Substitutions in a nanobody against Pseudomonas general secretion pathway protein M

The starting design was a 125-residue nanobody modelled against general secretion pathway protein M from Pseudomonas. Its long CDR3 lay along a target strand, while CDR1, CDR2 and part of the framework covered a neighbouring helix.

Target sequence, possibly a single domain: MRYLQEHAPQVRALQGKPQISIDSAALQGLITGSAAGQSLSIERLDNQSDGGLQVSLQPTDFARLLRWLISLVEQGVRVEEARLKRAEKGLVSTRLLLRNS

Starting nanobody: QVQLVESGGGVVQPGRSLRLSCAASGSNFRIASMGWYRQAPGKQRELVASITVSSGSTNYADSVKGRFTISRDNSKNTMYLQMNSLKPEDTAVYYCYALAYYESPDYYEVDGDYWGQGTQVTVSS

The predicted pose of the binder on its target:
């Protein structure tokens, strides 16, 4: 789904939804540090022009990936898009689009 | 699409209890986790409690440990927050959230961070 013309966090706050704010540099550090803590191997990180972060992971276990995403949401990361393609041996290839909320 | 509906908020005296409910509805989704956030006036939203569906693992903010209990009824896609020994500092709008996904033969699609509209909890001093 990512197509990421989604709004800045300020627009979401004006809509009355809960807001947790993390700047762009903090987002990348959070992603890299937390992925390492969950034994996930980041294949690619690309900053988007609209402030999102595109992340690709080396193939990994689906349950492990979900635990990581849950932890990110708990820390205020918004998951705008996640496509997890089934690969061999029950692993998933992962492409994510993450954003500060 | 997943819709989350909260209920159970209200105005109570300090030391009393409330029980919040959050029902998830929609078609063709599975929930990876659910939880509660709160936001007091002038403050940032904070995690209160969460539950991971597959394992039943829970996580609590330090300020509510021992007082609040999150639970889930698997048969109803409904999550509860039992809030005991309420304090004025617990006054906030409480939001339910869910991380949901869709499964198909070739893909899992994580379908975002769904949020309820919020329910007000007020603990009068």
């Amino acid at each position: 789904m990512r197509y990421l013309q989604e709004h800045a966090p300020q627009v979401r706050a004006l809509q009355g939804k809960p807001q947790i704010s993390i700047d762009s540099a903090a987002l990348q550090g959070l992603i890299t540090g937390s992925a390492a803590g969950q034994s996930l191997s980041i294949e690619r990180l690309d900053n988007q022009s609209d402030g999102g972060l595109q992340v690709s992971l080396q193939p990994t276990d689906f349950a492990r990936l979900l635990r990581w995403l849950i932890s990110l949401v708990e820390q205020g990361v918004r998951v705008e898009e996640a496509r997890l393609k089934r690969a061999e041996k029950g692993l998933v290839s992962t492409r994510l689009l993450l954003r500060n909320s | 699409q997943v819709q989350l509906v909260e209920s159970g908020g209200g105005v109570v005296q300090p030391g009393r209890s409330l029980r919040l409910s959050c029902a998830a509805s929609g078609s063709n989704f599975r929930i990876a986790s659910m939880g509660w956030y709160r936001q007091a006036p002038g403050k940032q939203r904070e995690l209160v409690a969460s539950i991971t569906v597959s394992s039943g693992s829970t996580n609590y903010a330090d300020s509510v440990k021992g007082r609040f209990t999150i639970s889930r009824d698997n048969s109803k896609n409904t999550m509860y927050l039992q809030m005991n020994s309420l304090k004025p500092e617990d006054t906030a709008v409480y939001y339910c959230y869910a991380l949901a996904y869709y499964e198909s033969p070739d893909y899992y699609e994580v379908d975002g961070d769904y949020w309820g509209q919020g329910t007000q909890v007020t603990v009068s001093s």

Numbering is sequential along each chain and follows no antibody scheme. Nanobody V110, Y108 and D106 paired backbones with target strand residues A82, L84 and R86, while nanobody E109 and E103 formed salt bridges with target R83 and R86. On the helix, nanobody A32, L99 and Y97 covered target L66, L69, I70 and V73. All structures and binding changes came from computer prediction and scoring, with nothing measured at the bench. Every substitution was made in the nanobody, on the best design at that point, called the parent sequence.

The first mutant, P105→A, V110→I and D113→V, was predicted to bind better and became the parent sequence. A105 and I110 kept the backbone bonds to target R86 and A82, while position 113 moved from target R78 to V73. A nonpolar side chain plausibly suited that valine, but the pose and framework contacts also shifted, so no single substitution could be credited.

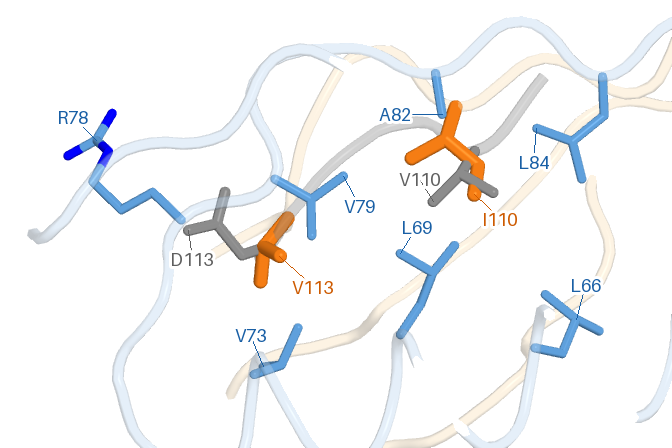
V110→I and D113→V near target V73, R78 and A82, with old side chains gray, new ones orange and target residues blue. Throughout, dashed lines are the polar contacts of just the one model drawn; the text goes by what most predictions agree on, which may be fewer bonds.

With T52→G, E109→D and G112→L, the modelled interface deteriorated sharply, and the parent sequence stayed. Position 52 let go of target I70, and position 109 exchanged its salt bridge to target R83 for a backbone bond to L84. L112 reached target A82 and L84 in a different pose, suggesting that CDR3 had slid along the strand, perhaps to accommodate the leucine.

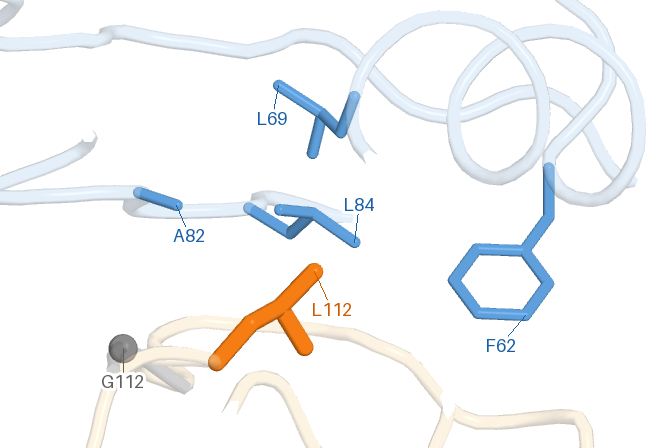
G112→L near target A82 and L84, with the old binder overlaid on the new pose.

L99→R, S104→E and G112→R were predicted to be very damaging and were dropped. No reliable pose emerged, so the new contacts were unknown. L99 had rested against target L69 and I70, a hydrophobic patch where burying a charged arginine would probably be costly.

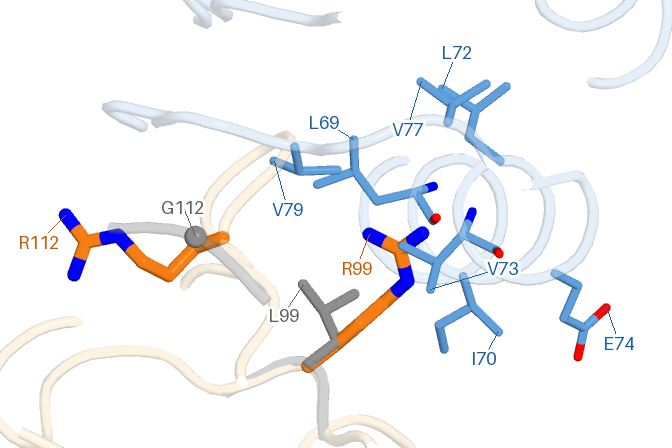
L99→R and G112→R overlaid on the earlier pose, near target L69, I70, V73 and V79.

The mutant carrying N59→L, L99→T and D106→R was far inferior by the score and was discarded. It could not be placed confidently either. Leucine could not repeat the asparagine's hydrogen bond to target E74, threonine offered target L69 and I70 less nonpolar surface, and arginine added positive charge near target R86. Any of these might have contributed.

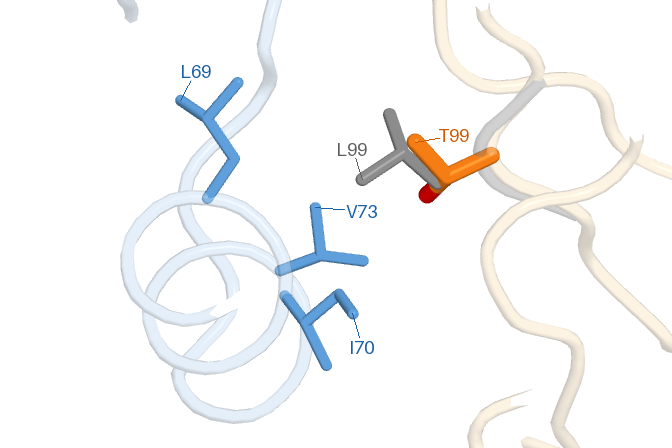
L99→T overlaid on the earlier pose, beside target L69, I70 and V73.

D106→E with D111→N was predicted to stabilize the complex, and both were carried forward. E106 kept the backbone pairing with target R86, and N111, like the aspartate before it, only grazed target E80. Nanobody A105 even lost its bond to target R86, so the contacts did not explain the gain.

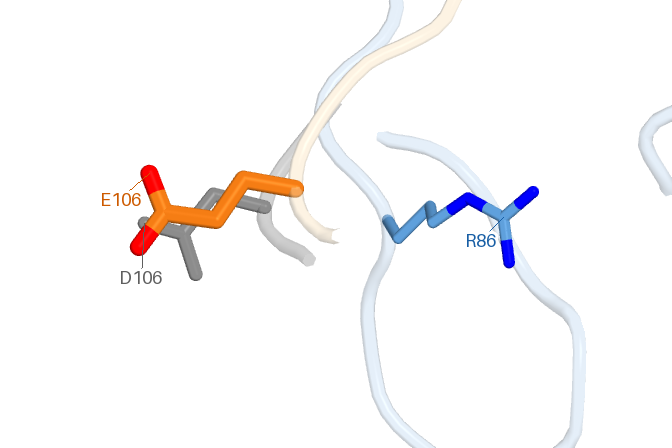
D106→E beside target R86.

Combining S55→D, E109→R and I110→V gave a mutant predicted to bind worse, which was not kept. Position 55 had no lasting contact either way, and V110 held target A82 as isoleucine had. The clearest loss was the salt bridge from position 109 to target R83, making the charge reversal the likeliest cause.

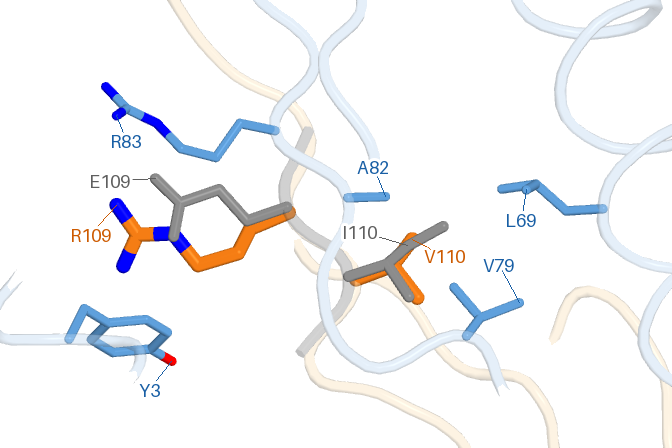
I110→V and E109→R near target L69, A82 and R83.

E103→Y, Y108→H and V113→M were predicted to destabilize the complex greatly and were rejected. Y108 had nestled among target F62, L84, R86 and V92, whereas the smaller, more polar histidine held only L84. Y103 hydrogen-bonded to target R86 but could not form a salt bridge. New contacts from M113 to target R78 and V79 apparently did not compensate in the shifted pose.

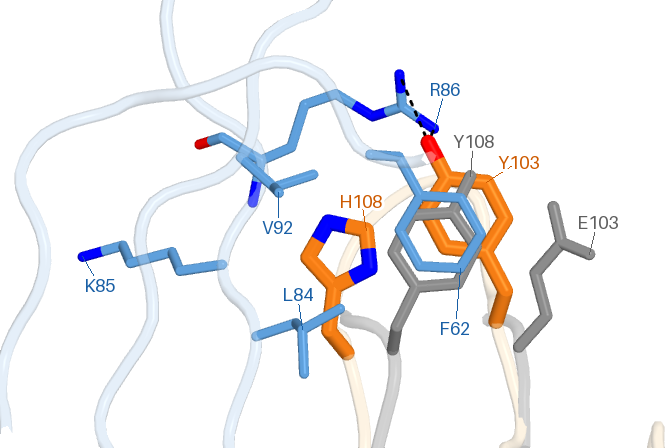
Y108→H and E103→Y among target F62, L84, R86 and V92.

The pair Y108→F and G112→L was predicted to bind far worse, leaving the parent sequence unchanged. F108 only brushed target L84, without even the backbone pairing. L112 leaned on target A82 but lost the backbone bond that glycine had by then formed with target E80. The missing hydroxyl, the added bulk or both may have unseated the loop.

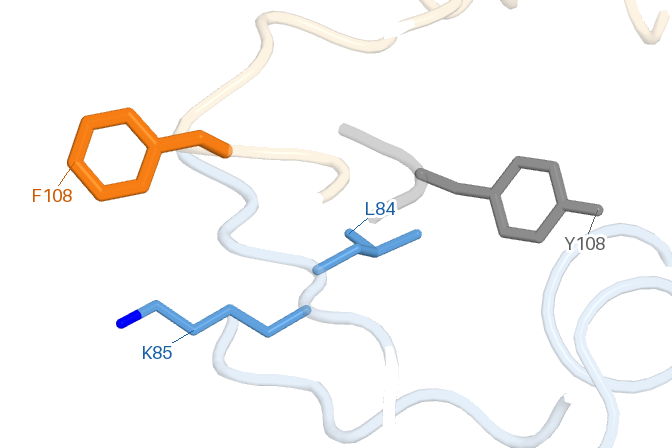
Y108→F near target L84 and K85, with the old binder overlaid on the new pose.

Y97→K, Y107→E and E109→A made a mutant that was much inferior by the score and was set aside. It had no dependable pose. The two tyrosines had lain against target V73 and against R83 and K85, respectively, and E109 had paired with target R83. Removing two rings and a salt bridge probably undermined the fit on both helix and strand.

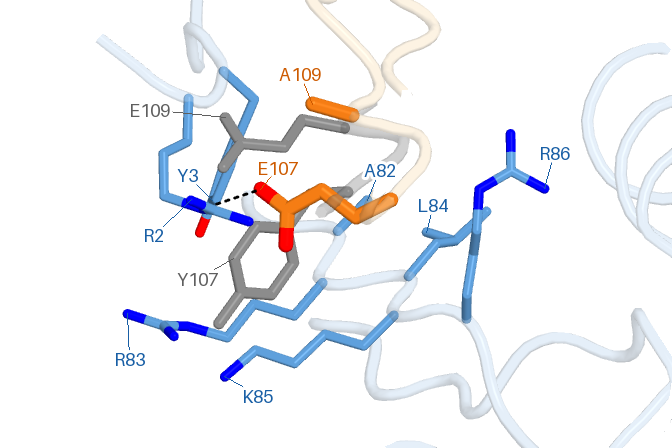
Y107→E and E109→A near target R83 and K85.

After Y97→S, Y107→K and N111→S, the modelled interface deteriorated badly, and none was retained. The pose shifted, neither serine made a lasting contact, and K107 merely skimmed the strand. Serine was presumably too short to reach target V73, while lysine put a positive charge where a flat ring had covered target R83 and K85.

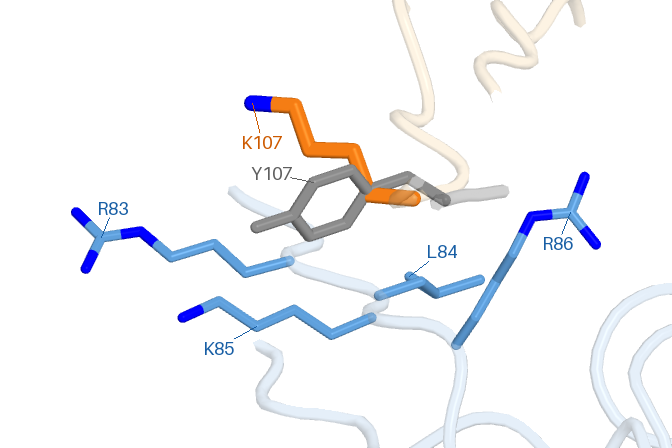
Y107→K beside target R83, L84, K85 and R86.

I31→L, A32→V and N59→L were predicted to be advantageous and entered the parent sequence. Position 31 stayed off the target, V32 touched target L66 and I70 as alanine had, and L59 remained against target E74 without the hydrogen bond. Valine may have filled the hydrophobic patch more fully, although the pose also moved and nanobody A105 regained its bond to target R86. The result also suggested that N59→L alone had not caused the earlier setback.

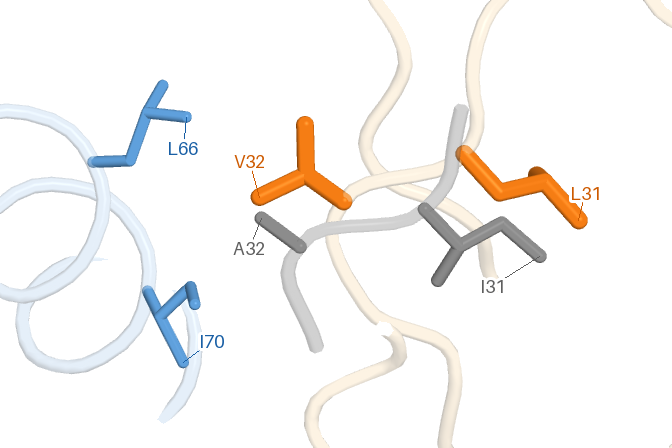
A32→V and I31→L with target L66 and I70.

The mutant with V32→P, Y108→F and V113→A was predicted to bind much worse and went no further. P32 lost target I70, and A113 traded side-chain contact with target V73 for a backbone bond to V79. F108 lost target F62, V92 and the hydrogen bond to R86. Thinner hydrophobic packing at all three sites was a plausible explanation.

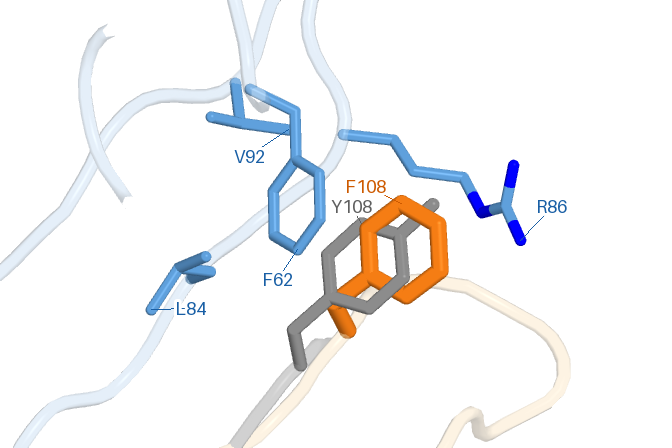
Y108→F among target F62, L84, R86 and V92.

E103→R, Y108→I and Y114→R were predicted to be severely damaging, so the parent sequence stood. R103 put a like charge beside target R86 in place of a salt bridge. I108 kept target F62 and the L84 backbone bond but lost the tyrosine's other contacts, and position 114 remained unengaged. Nanobody S104 and E106 also released target R86, pointing to a loosened hold around that arginine.

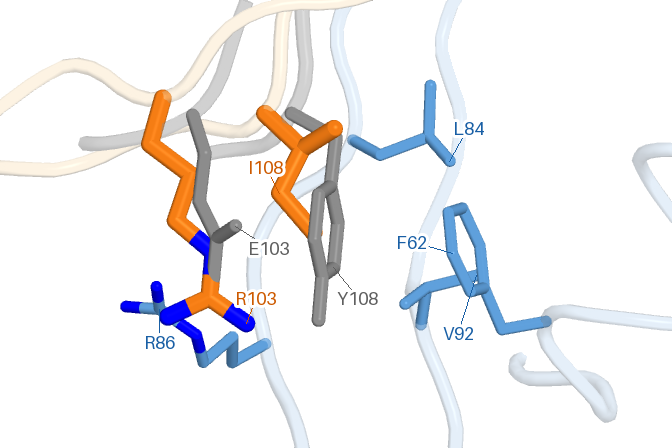
Y108→I and E103→R near target F62, L84 and R86.

In CDR2, S50→A with T52→L was predicted to destabilize the complex strongly and was not adopted. No trustworthy pose was found. Alanine lacked the hydroxyl with which serine could bond to target E74, and leucine may have been too large for the threonine's place against target I70. The two effects could not be separated.

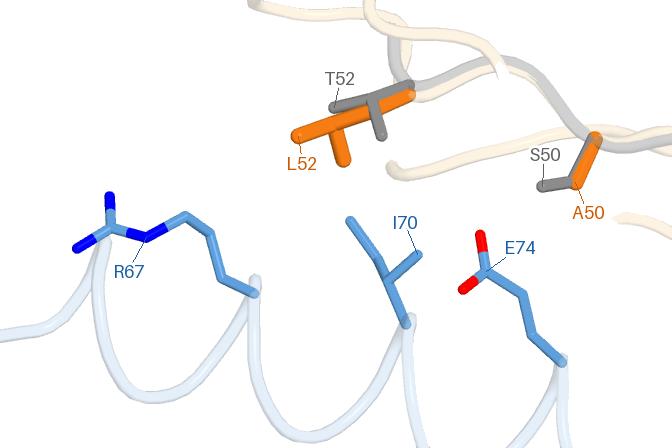
T52→L and S50→A overlaid on the earlier pose, near target R67, I70 and E74.

Y97→F, E106→D and Y108→F were far inferior by the score and were left behind. F97 still touched target V73, D106 still paired with target R86, and F108 kept the tyrosine's packing but lost its hydrogen bond to R86. The pose shifted, and nanobody Y37, S104 and A105 lost hydrogen bonds too. The Y108 hydroxyl may have helped organize the loop, though it was not tested alone.

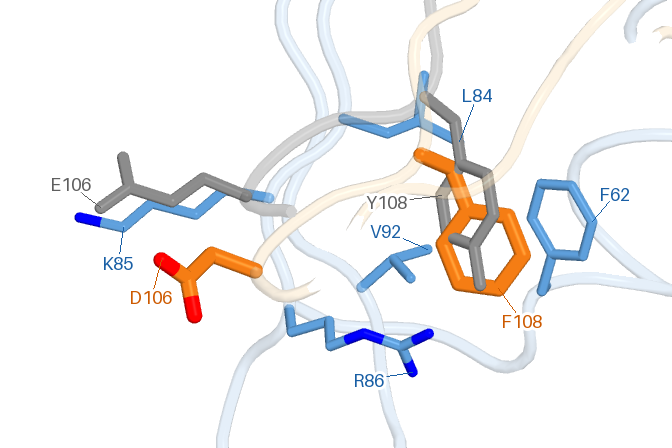
Y108→F and E106→D near target F62, L84, R86 and V92.

L59→N, E106→D and E109→D were predicted to be tolerated, with about the same result as the parent sequence, which was kept. N59 recovered the hydrogen bond to target E74, D106 maintained the backbone pairing with target R86, and D109 preserved the salt bridge to target R83. Either length of acidic side chain seemed adequate here.

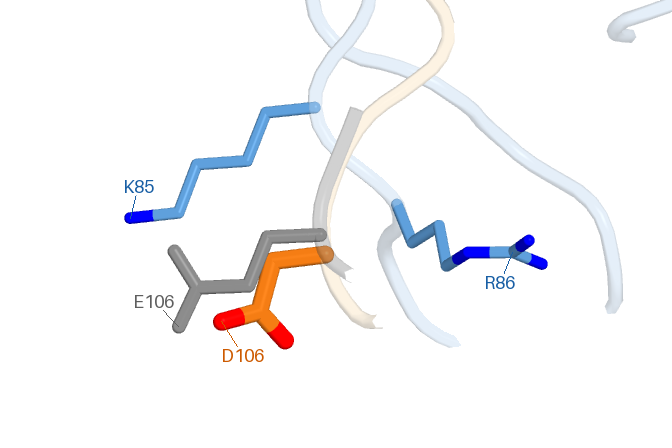
E106→D beside target K85 and R86.

With L59→I and Y114→W, predicted binding was essentially unchanged, and the parent sequence remained. Despite a shift in pose, isoleucine sat against target E74 as leucine had, and W114 found no lasting partner. Both positions appeared to allow some latitude.

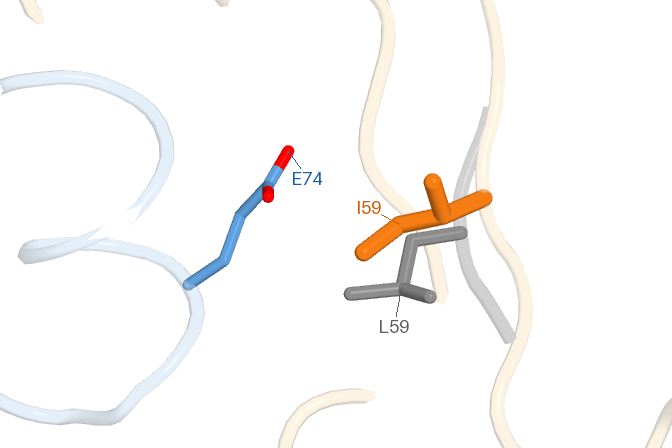
L59→I beside target E74.

S104→N, Y108→A and Y114→D gave a mutant predicted to bind worse, and it was not taken forward. N104 lost the bond to target R86, A108 retained only the backbone pairing with target L84, and D114 stayed unengaged. Nanobody E103 and A105 also lost hold of target R86, perhaps because the ring no longer supported it. The contacts did not explain why this setback was milder than those involving phenylalanine at 108.

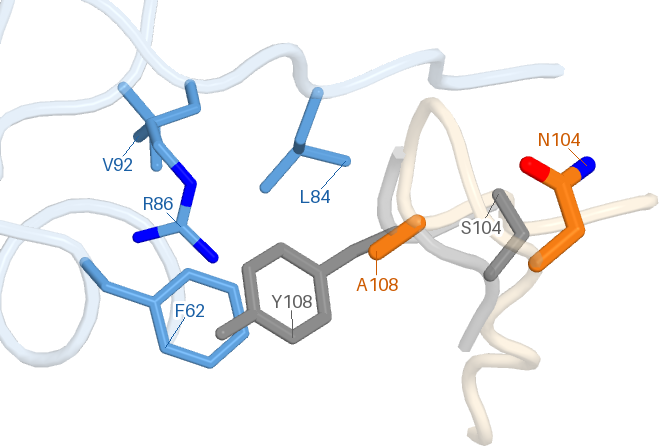
Y108→A and S104→N near target F62, L84, R86 and V92.

The best design overall carried I31→L, A32→V, N59→L, P105→A, D106→E, V110→I, D111→N and D113→V. It was predicted to bind far better than the start, with a confidently modelled interface.

Final nanobody: QVQLVESGGGVVQPGRSLRLSCAASGSNFRLVSMGWYRQAPGKQRELVASITVSSGSTLYADSVKGRFTISRDNSKNTMYLQMNSLKPEDTAVYYCYALAYYESAEYYEINGVYWGQGTQVTVSS

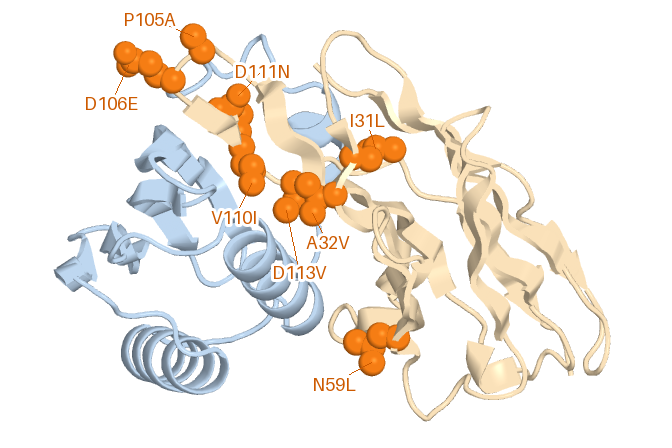
The whole final complex, with the target pale blue, the nanobody pale orange and side chains that differ from the start as orange spheres.

Along the target strand, the predictions favored a CDR3 whose positions 106, 108, 110 and 112 paired backbones with target R86, L84, A82 and E80. The preferred nanobody side chains were tyrosine at 108, with both ring and hydroxyl, tyrosine at 107, and acids at 103 and 109 facing target R86 and R83. On the helix, they favored nonpolar packing from nanobody V32, Y97, L99 and V113 over target L66, L69, I70 and V73, with the nanobody's small, polar S50 and T52 beside target E74 and I70.

Nanobody positions 59, 106 and 114 accepted some variation. Because substitutions always came in groups, individual preferences remained inferences, but the predictions argued against positive charges facing the basic strand, bulky replacements for G112, charged or small polar residues at 97 and 99, and every replacement tried for Y108.